# Mutating an antibody Fv against a core-binding domain

Our target is the core-binding (CB) domain-containing protein from Actinocatenispora sera.

Target sequence: MFRDYAEQWMRGQTFDESTRESVEYRVRKHLYPMLGDRPLSKINPGLIRDWDRSLYDVLSASTRSVVFAHLRAILGAAVDDEKIVKNPCTARSVRQPRH

Starting Fv, with VH and VL each numbered sequentially: VH: DVQLQESGPSLVKPSQTLSLTCSVTGDSISRGWWSWIRKFPGNRLEYMGYVYYTGSAAYNPSLKSRISITRDTSKNQYYLDLNSVTTEDTATYYCANSDLDYWGQGTLVTVSA VL: DIVLTQSPATLSVTPGNSVSLSCRASQSVDNDFHWYQQKSHESPRLLIKYISKRASGIPSRFRGRGRGTRFRLSINSVETEDFGMYFCQQDLEFPITFGGGTKLEIK

The predicted pose of the binder on its target:
């Protein structure tokens, strides 16, 4: 599940404690409600677009950009760990929030 | 549906550890995160921190050296320990779910010699 | 920490009249901004989530609005059960913070 992988990924990072608390909070608050219980292989570009839209009316573009970057980093690591073949955050239909 | 209930002593002496239990029914603490909040005399609310279902926790920086939040998923309970209390820790303590839409009844803890 | 400043500290009103409470954030909280009511001897109760969405069971006389760093809670035709404390709260960034509260009391 995405949640289990993301928690492992955060433990493996060399964040200072303030950064760690902020990253953990954003990931748990903004990624897990829609993505947390999805298998990594089922997080496709369509689901990412749906997730991004759910935040559009809630978060500023600046905050959405930070949260998107966390998602991209986690799924990029999943590619490196051979858990998935391609990072769905890099799909042409998925646009990173500007700012 | 979801109910949270605080329990523990109502009087604690300075320099001791304040220890509280939150009992949860109608939901499982094996998901999400679970919070402690306190309200001081004078109606100021302070978010103290949370424990995540994996057992990891995050704490308000104002309390970080003194606070511990833990859980026991087999009992569906989570706990607050606040070390080295002073009279300034006198407050009503609440447990709450992650969205802060379900709160316990609150328990007044007085720190007094 | 994001500081939320509520004003006024106390608001006296005759039932049937309307009131507006203010909350100002030290930085933008996007839409992660909520209002709570707390009556004497009760736990806080969620009133408005995400600036303007009433929580389940909240009467339509309660309305939230705002954007950026400035937010207001309006209560149209205050009823006797509305007296108590009102708190704003943000959960955009950790730690979660609350405003200092506004006491709504009978005039």
């Amino acid at each position: 599940m995405f949640r289990d992988y993301a928690e492992q990924w955060m433990r493996g990072q060399t964040f200072d404690e303030s950064t760690r608390e902020s990253v953990e909070y954003r990931v748990r608050k903004h990624l897990y409600p829609m993505l947390g219980d999805r298998p990594l292989s089922k997080i496709n570009p369509g689901l990412i677009r749906d997730w991004d839209r759910s935040l559009y009316d809630v978060l500023s573009a600046s905050t959405r950009s930070v949260v998107f970057a966390h998602l991209r980093a986690i799924l990029g690591a999943a590619v490196d760990d051979e858990k998935i073949v391609k990072n769905p955050c890099t799909a042409r239909s998925v646009r990173q929030p500007r700012h | 549906d979801v109910q949270l209930q605080e329990s523990g002593p109502s009087l604690v002496k300075p320099s001791q550890t304040l220890s509280l239990t939150c009992s949860v029914t109608g939901d499982s603490i094996s998901r999400g995160w679970w919070s402690w909040i306190r309200k001081f005399p004078g109606n100021r609310l302070e978010y103290m921190g949370y424990v995540y279902y994996t057992g990891s926790a995050a704490y308000n920086p104002s309390l970080k050296s003194r606070i511990s939040i833990t859980r026991d998923t087999s009992k569906n309970q989570y706990y607050l320990d606040l070390n080295s209390v002073t009279t300034e820790d006198t407050a009503t303590y609440y447990c709450a779910n992650s969205d802060l839409d379900y709160w316990g009844q609150g328990t007044l803890v007085t720190v007094s010699a | 920490d994001i500081v939320l400043t509520q004003s006024p500290a106390t608001l006296s009103v005759t039932p049937g009249n309307s009131v507006s409470l203010s909350c100002r954030a030290s930085q933008s909280v996007d839409n992660d901004f909520h209002w709570y009511q707390q009556k004497s001897h009760e736990s806080p109760r969620l009133l408005i989530k995400y600036i303007s969405k009433r929580a389940s069971g909240i009467p339509s006389r309660f309305r939230g609005r705002g954007r950026g760093t400035r937010f207001r809670l309006s209560i149209n035709s205050v009823e006797t059960e509305d007296f108590g404390m009102y708190f704003c709260q943000q959960d955009l960034e950790f730690p979660i913070t609350f405003g200092g509260g506004t006491k709504l009391e009978i005039k």

Every structure and binding effect here is a computed estimate, untested by experiment.

## Step 1: VL F94→S

Grafting VL F94→S onto the starting design loosens its predicted grip. In CDR-L3, F94 rests against Y25 on a target helix. With serine, the complex cannot be modeled reliably. We can infer that a small polar group is a poor substitute for nonpolar contact with that ring.

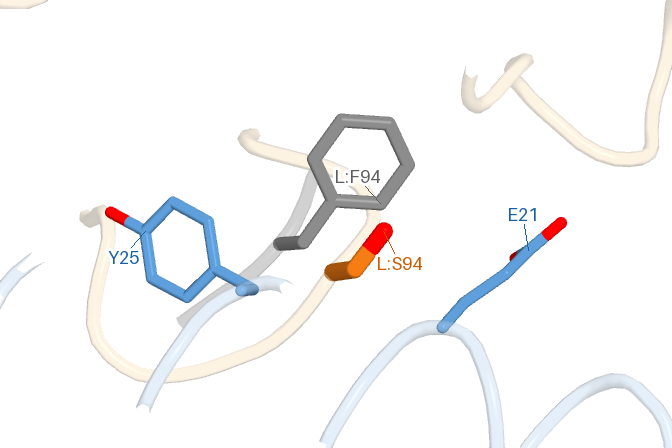
VL F94→S near target E21 and Y25, with the old side chain gray, the new one orange and target residues blue. Dashes in these pictures mark polar contacts in a single prediction; only those that persist from model to model count as bonds in the text.

## Step 2: VH Y50→F/Y52→R

In silico, VH Y50→F/Y52→R should lower affinity. Look at CDR-H2: Y50 hydrogen-bonds to target R28, while Y52 lies against target E7, R28 and Y32. Phenylalanine lacks the hydroxyl, and arginine brings positive charge toward R28. The variant's placement is uncertain, and either mutation could be responsible.

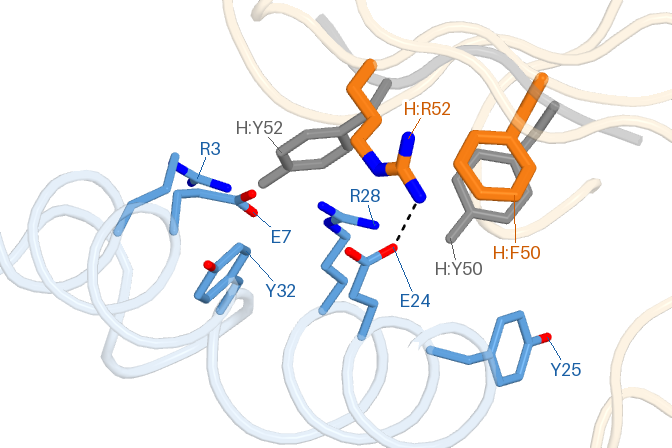
VH Y50→F/Y52→R with target R3, E7, R28 and Y32.

## Step 3: VL N31→E/E93→M

The VL N31→E/E93→M variant is predicted to bind worse, so we drop it. N31, in CDR-L1, hydrogen-bonds to the target's loop backbone at D57 and V58. E93, in CDR-L3, forms a salt bridge with target R26. No dependable pose emerges. Glutamate near D57 may be repelled, and methionine cannot pair with R26, but we cannot separate those effects.

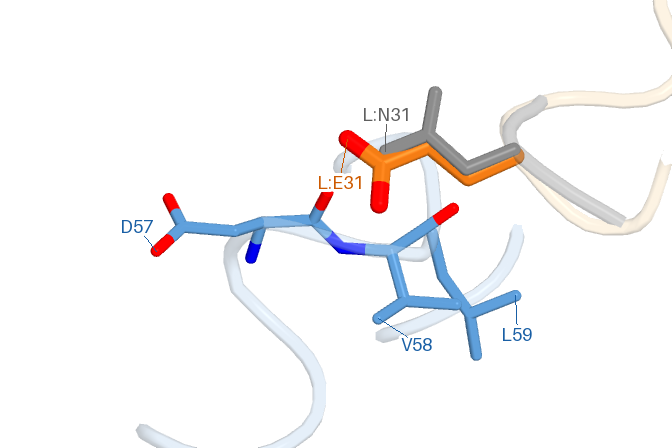
VL N31→E, laid onto the earlier design's pose, beside target D57, V58 and L59.

## Step 4: VH Y50→W and VL D32→G

Grafting VH Y50→W/VL D32→G onto the running best leaves its modeled grip about the same. Tryptophan only grazes target R28, giving up the hydrogen bond. Glycine keeps only a faint touch on target V58, and neighboring VL D30 and N31 lose some hold on the target loop. The contacts don't explain why this costs so little. We stay with the starting design.

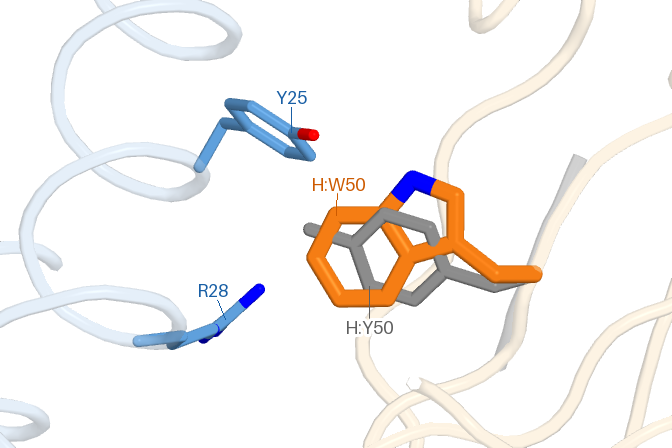
VH Y50→W beside target Y25 and R28.

## Step 5: VH Y59→F

In silico, VH Y59→F should not appreciably alter affinity. This CDR-H2 residue just brushes target E21 with either ring, so the hydroxyl probably contributes little. We keep tyrosine.

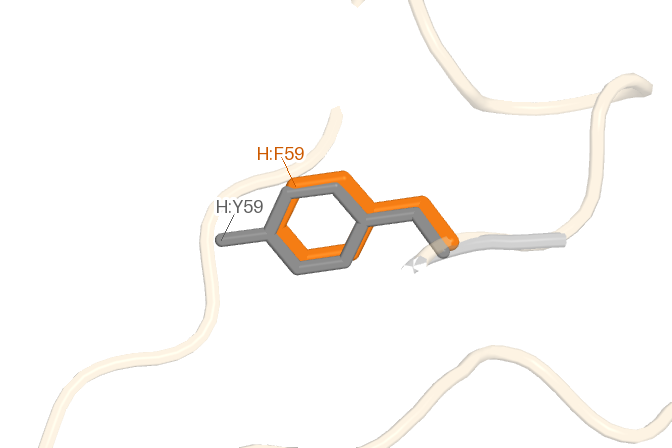
VH Y59→F, with no target residue close enough to draw.

## Step 6: VH S56→Y

The VH S56→Y variant goes out, with weaker predicted binding. S56, in CDR-H2, hydrogen-bonds to target R28. Tyrosine also offers a hydroxyl, but at the end of a bulky ring, and the model finds no convincing arrangement. A short reach seems to suit this spot.

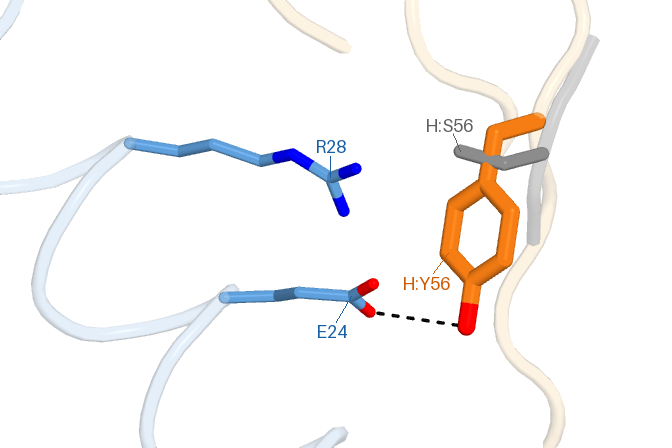
VH S56→Y near target E24 and R28.

## Step 7: VH S56→N and VL F94→Y

Grafting VH S56→N/VL F94→Y onto the running best weakens its expected hold. Asparagine changes the geometry of a hydrogen-bond partner for target R28, and tyrosine adds a polar tip to the ring against target Y25. Both look conservative, yet together they leave the pose unresolved, and we can't say which matters.

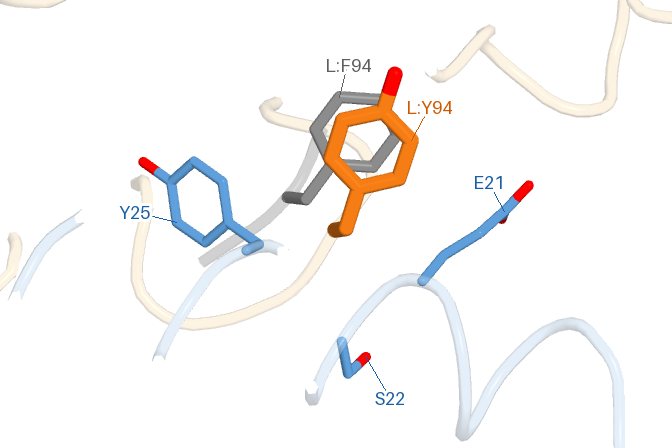
VL F94→Y with target E21, S22 and Y25.

## Step 8: VH W33→Y and VL E93→Q

In silico, VH W33→Y/VL E93→Q should reduce affinity. W33, in CDR-H1, lies against target R28 and K29, and a broad indole is a good surface for such long, cationic side chains. Tyrosine offers less area, while glutamine removes the charge facing target R26. Either loss might contribute, though there is no trustworthy pose to check.

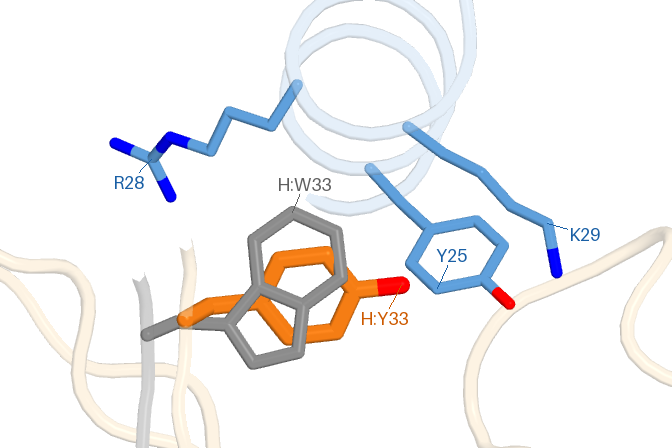
VH W33→Y beside target Y25, R28 and K29.

## Step 9: VL E93→V

The VL E93→V variant is computed to bind worse and is set aside. This time position 93 changes alone. Valine cannot make the salt bridge to target R26, and the binding mode becomes uncertain. Methionine and glutamine also appeared in weaker variants, which suggests that the negative charge helps here.

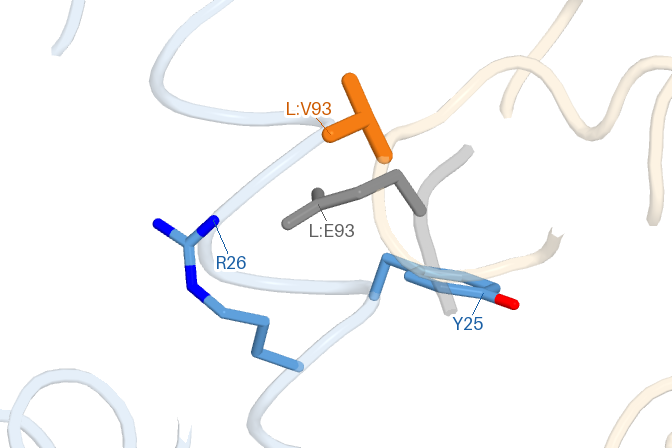
VL E93→V near target Y25 and R26.

## Step 10: VH A58→Q and VL F94→V

Grafting VH A58→Q/VL F94→V onto the running best improves its predicted grip, and we carry both forward. In CDR-H2, alanine hardly reaches target E21. Glutamine settles against it and hydrogen-bonds to its backbone and to target E24. Valine keeps nonpolar contact with target Y25 and adds E21.

Meanwhile, CDR-L1 shifts: N31 takes over contact with target L59 from D30, and hydrogen bonds to the target backbone at D57 and S60 disappear. For now, the gain belongs to the pair.

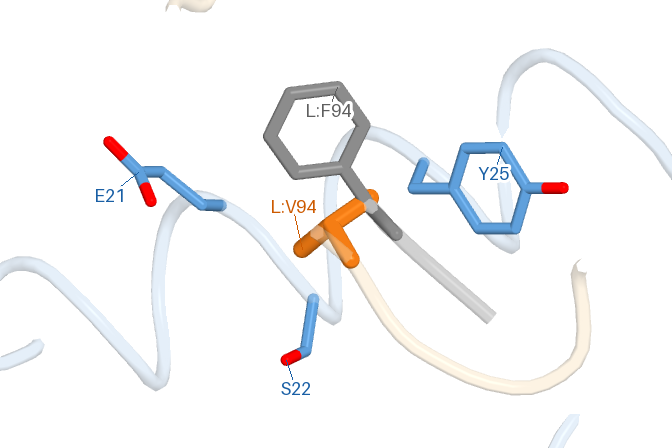
VL F94→V with target E21, S22 and Y25.

## Step 11: VL V94→F

In silico, VL V94→F should lower affinity. This restores the original ring while retaining VH Q58. Valine fits against target E21 and Y25, whereas phenylalanine yields no reliable complex. So glutamine alone doesn't account for the previous gain. In this background the smaller side chain may fit more easily, and V94 stays.

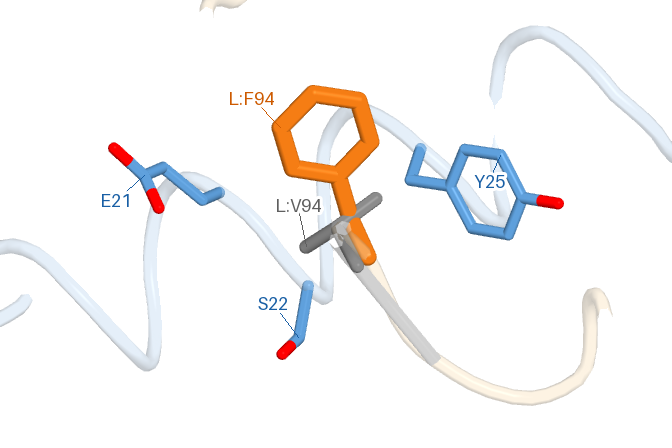
VL V94→F beside target E21, S22 and Y25.

## Step 12: VL N31→R

The VL N31→R variant is predicted to bind less well, and we leave it behind. N31 now hydrogen-bonds to the backbone of target V58 and nestles against L59 and S60. With arginine, the pose is unclear. Glutamate was also part of a weaker variant, so this loop may prefer a short, neutral amide to a longer side chain of either charge.

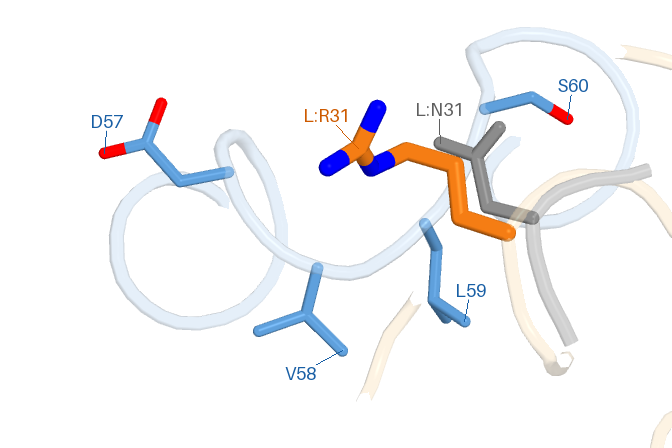
VL N31→R along target D57, V58, L59 and S60.

## Step 13: VH Y52→M

Grafting VH Y52→M onto the running best tightens its modeled grip, so methionine stays. Tyrosine hydrogen-bonds to target R3 and contacts E7, R28 and Y32. Methionine retains only R28 and Y32, but VH Y50 now also leans on R28. A flexible, uncharged side chain may let the binder settle better around that arginine, even at the price of a hydrogen bond.

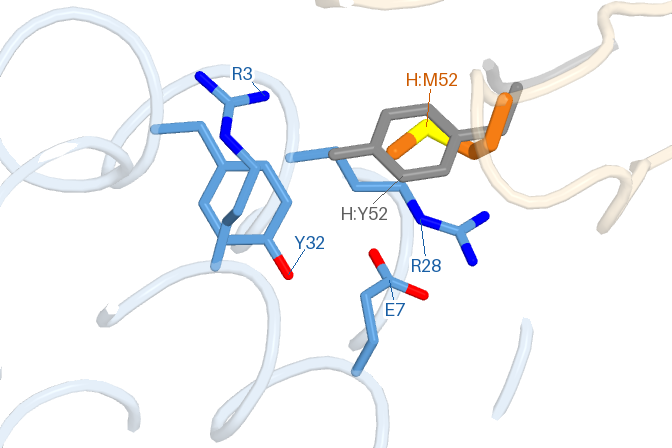
VH Y52→M with target R3, E7, R28 and Y32.

## Step 14: VH A57→Y

In silico, VH A57→Y should raise affinity, and it joins the running best. Alanine at this CDR-H2 position has no lasting target contact. Tyrosine hydrogen-bonds to target R28, but notice that it uses its backbone, so the ring may act indirectly by shaping the loop. VL D91 also gains a backbone hydrogen bond to target K29. In exchange, VH Q58 loses its packing on target E21, and framework VH K64 loses its salt bridge to target E17.

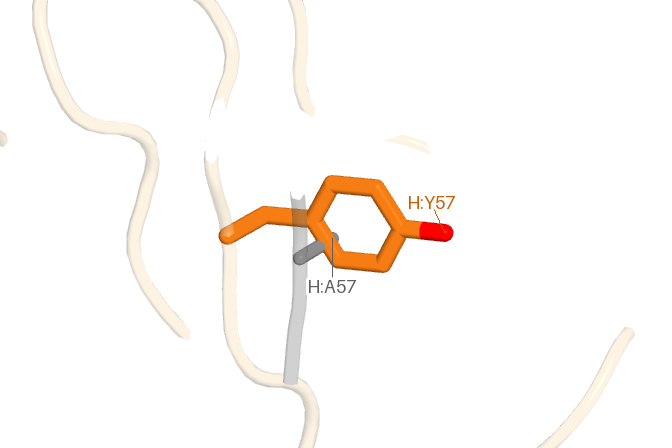
VH A57→Y, with no target residue near enough to show.

## Step 15: VL D30→N

The VL D30→N variant brings no real predicted gain or loss. Both CDR-L1 side chains hydrogen-bond to target S60 and T63 and sit against S60. Those partners are neutral, so shape and hydrogen bonding probably matter more than charge. We retain aspartate.

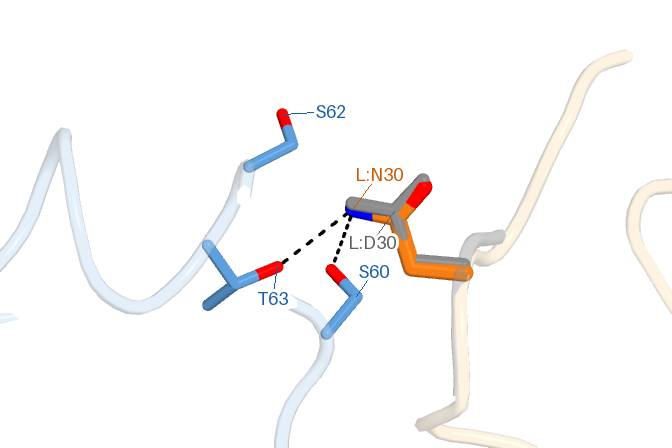
VL D30→N near target S60, S62 and T63.

## Step 16: VH Q58→A and VL D30→S

Grafting VH Q58→A/VL D30→S onto the running best sharply loosens its predicted grip, and we discard both. Alanine forfeits the hydrogen bonds to target E24 and the E21 backbone. Serine still bonds to target S60 but no longer to T63, and both it and VL N31 lose their packing on S60. Shortening side chains at separate patches plausibly explains the large drop, though we can't divide it between them.

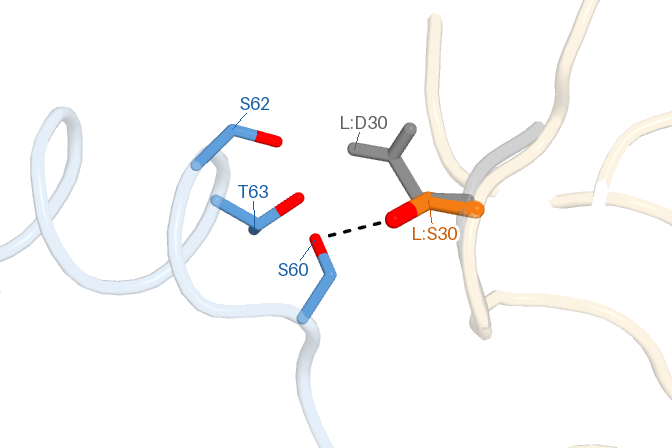
VL D30→S beside target S60, S62 and T63.

## Step 17: VL D91→Y

In silico, VL D91→Y should lower affinity greatly, so aspartate stays. In CDR-L3, D91 forms a salt bridge with target K29. Tyrosine keeps the backbone hydrogen bonds to target Y25 and K29, but its ring merely rests on the lysine.

VL D32 picks up a salt bridge to K29, and VL I96 meets target Y25, yet that doesn't compensate. VL N31 loses contacts with target V58 and S60, and VL K53 slips off V58. The ring likely both removes a well-placed charge and disturbs the fit along the target loop.

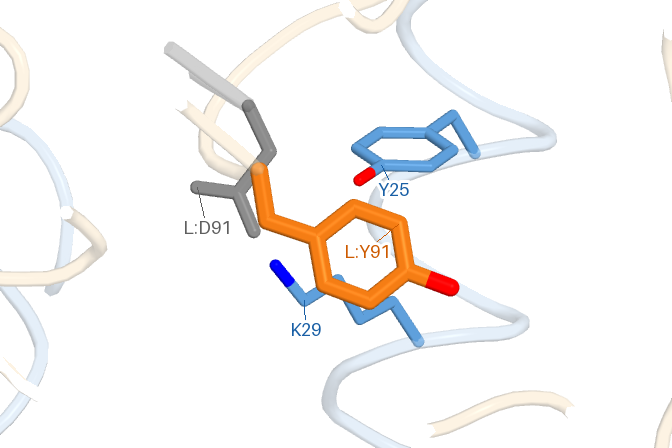
VL D91→Y with target Y25 and K29.

## Step 18: VH R31→S and VL V94→F

The VH R31→S/VL V94→F variant is predicted to bind better, and we keep it. Neither arginine nor serine at this CDR-H1 position touches the target consistently. Phenylalanine covers target E21 and Y25, as valine does. VH Q58 gains packing on Y25 but loses its bond to target E24, and VL D91 trades its backbone bond to target K29 for packing.

Remember that V94→F is unfavorable in step 11. Now it has VH S31, M52 and Y57 for company, so context may matter. The contacts don't reveal which of this step's mutations drives the gain.

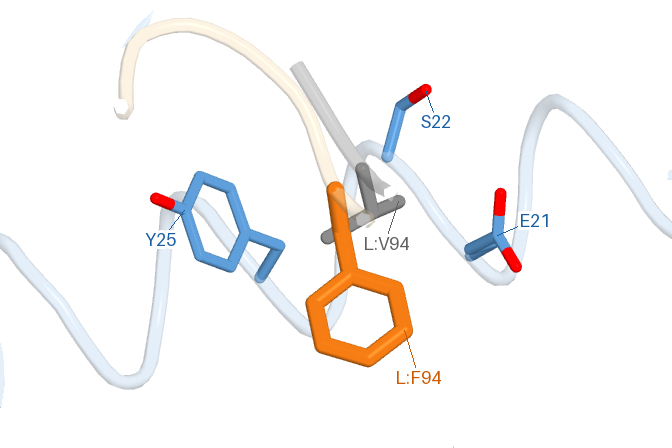
VL V94→F near target E21, S22 and Y25.

## What this target wants

Our best design carries VH R31→S/Y52→M/A57→Y/A58→Q, with VL back at its starting sequence. It has a confidently modeled interface and is predicted to bind far better than the start.

Final sequence: VH: DVQLQESGPSLVKPSQTLSLTCSVTGDSISSGWWSWIRKFPGNRLEYMGYVMYTGSYQYNPSLKSRISITRDTSKNQYYLDLNSVTTEDTATYYCANSDLDYWGQGTLVTVSA VL: DIVLTQSPATLSVTPGNSVSLSCRASQSVDNDFHWYQQKSHESPRLLIKYISKRASGIPSRFRGRGRGTRFRLSINSVETEDFGMYFCQQDLEFPITFGGGTKLEIK

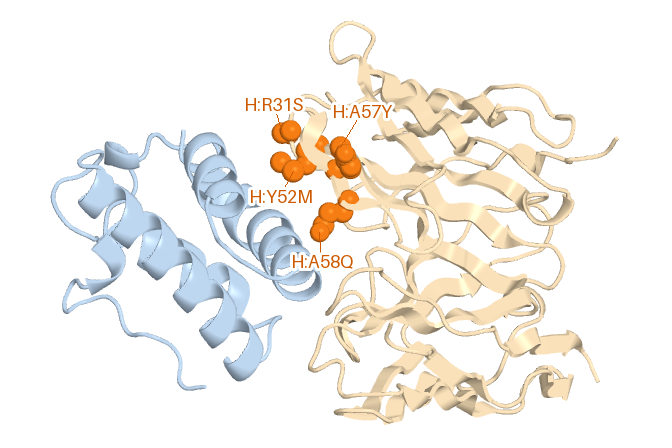
The whole final complex, with the target pale blue, the binder pale orange and side chains that differ from the start as orange spheres.

The modeled interface centers on the target's helical face at E21, Y25, R28, K29 and Y32. Around R28, the predictions favor aromatic VH W33 and Y50, flexible M52, and Y57 with its backbone hydrogen bond. They also favor a long polar side chain at VH 58 to reach E21, an acid at VL 91 for K29, and a nonpolar side chain at VL 94 against Y25, valine or phenylalanine depending on context.

Around the target's V58–T63 stretch, they favor compact hydrogen-bonding groups: aspartate or asparagine at VL 30, and asparagine at VL 31. VL Y50 and K53 add packing on V58.

The predictions argue against bulk at VH 56, serine at VL 94, arginine at VL 31 and removing the charge from VL 93. Above all, they warn against putting a ring at VL 91, or shortening VH 58 and VL 30 together.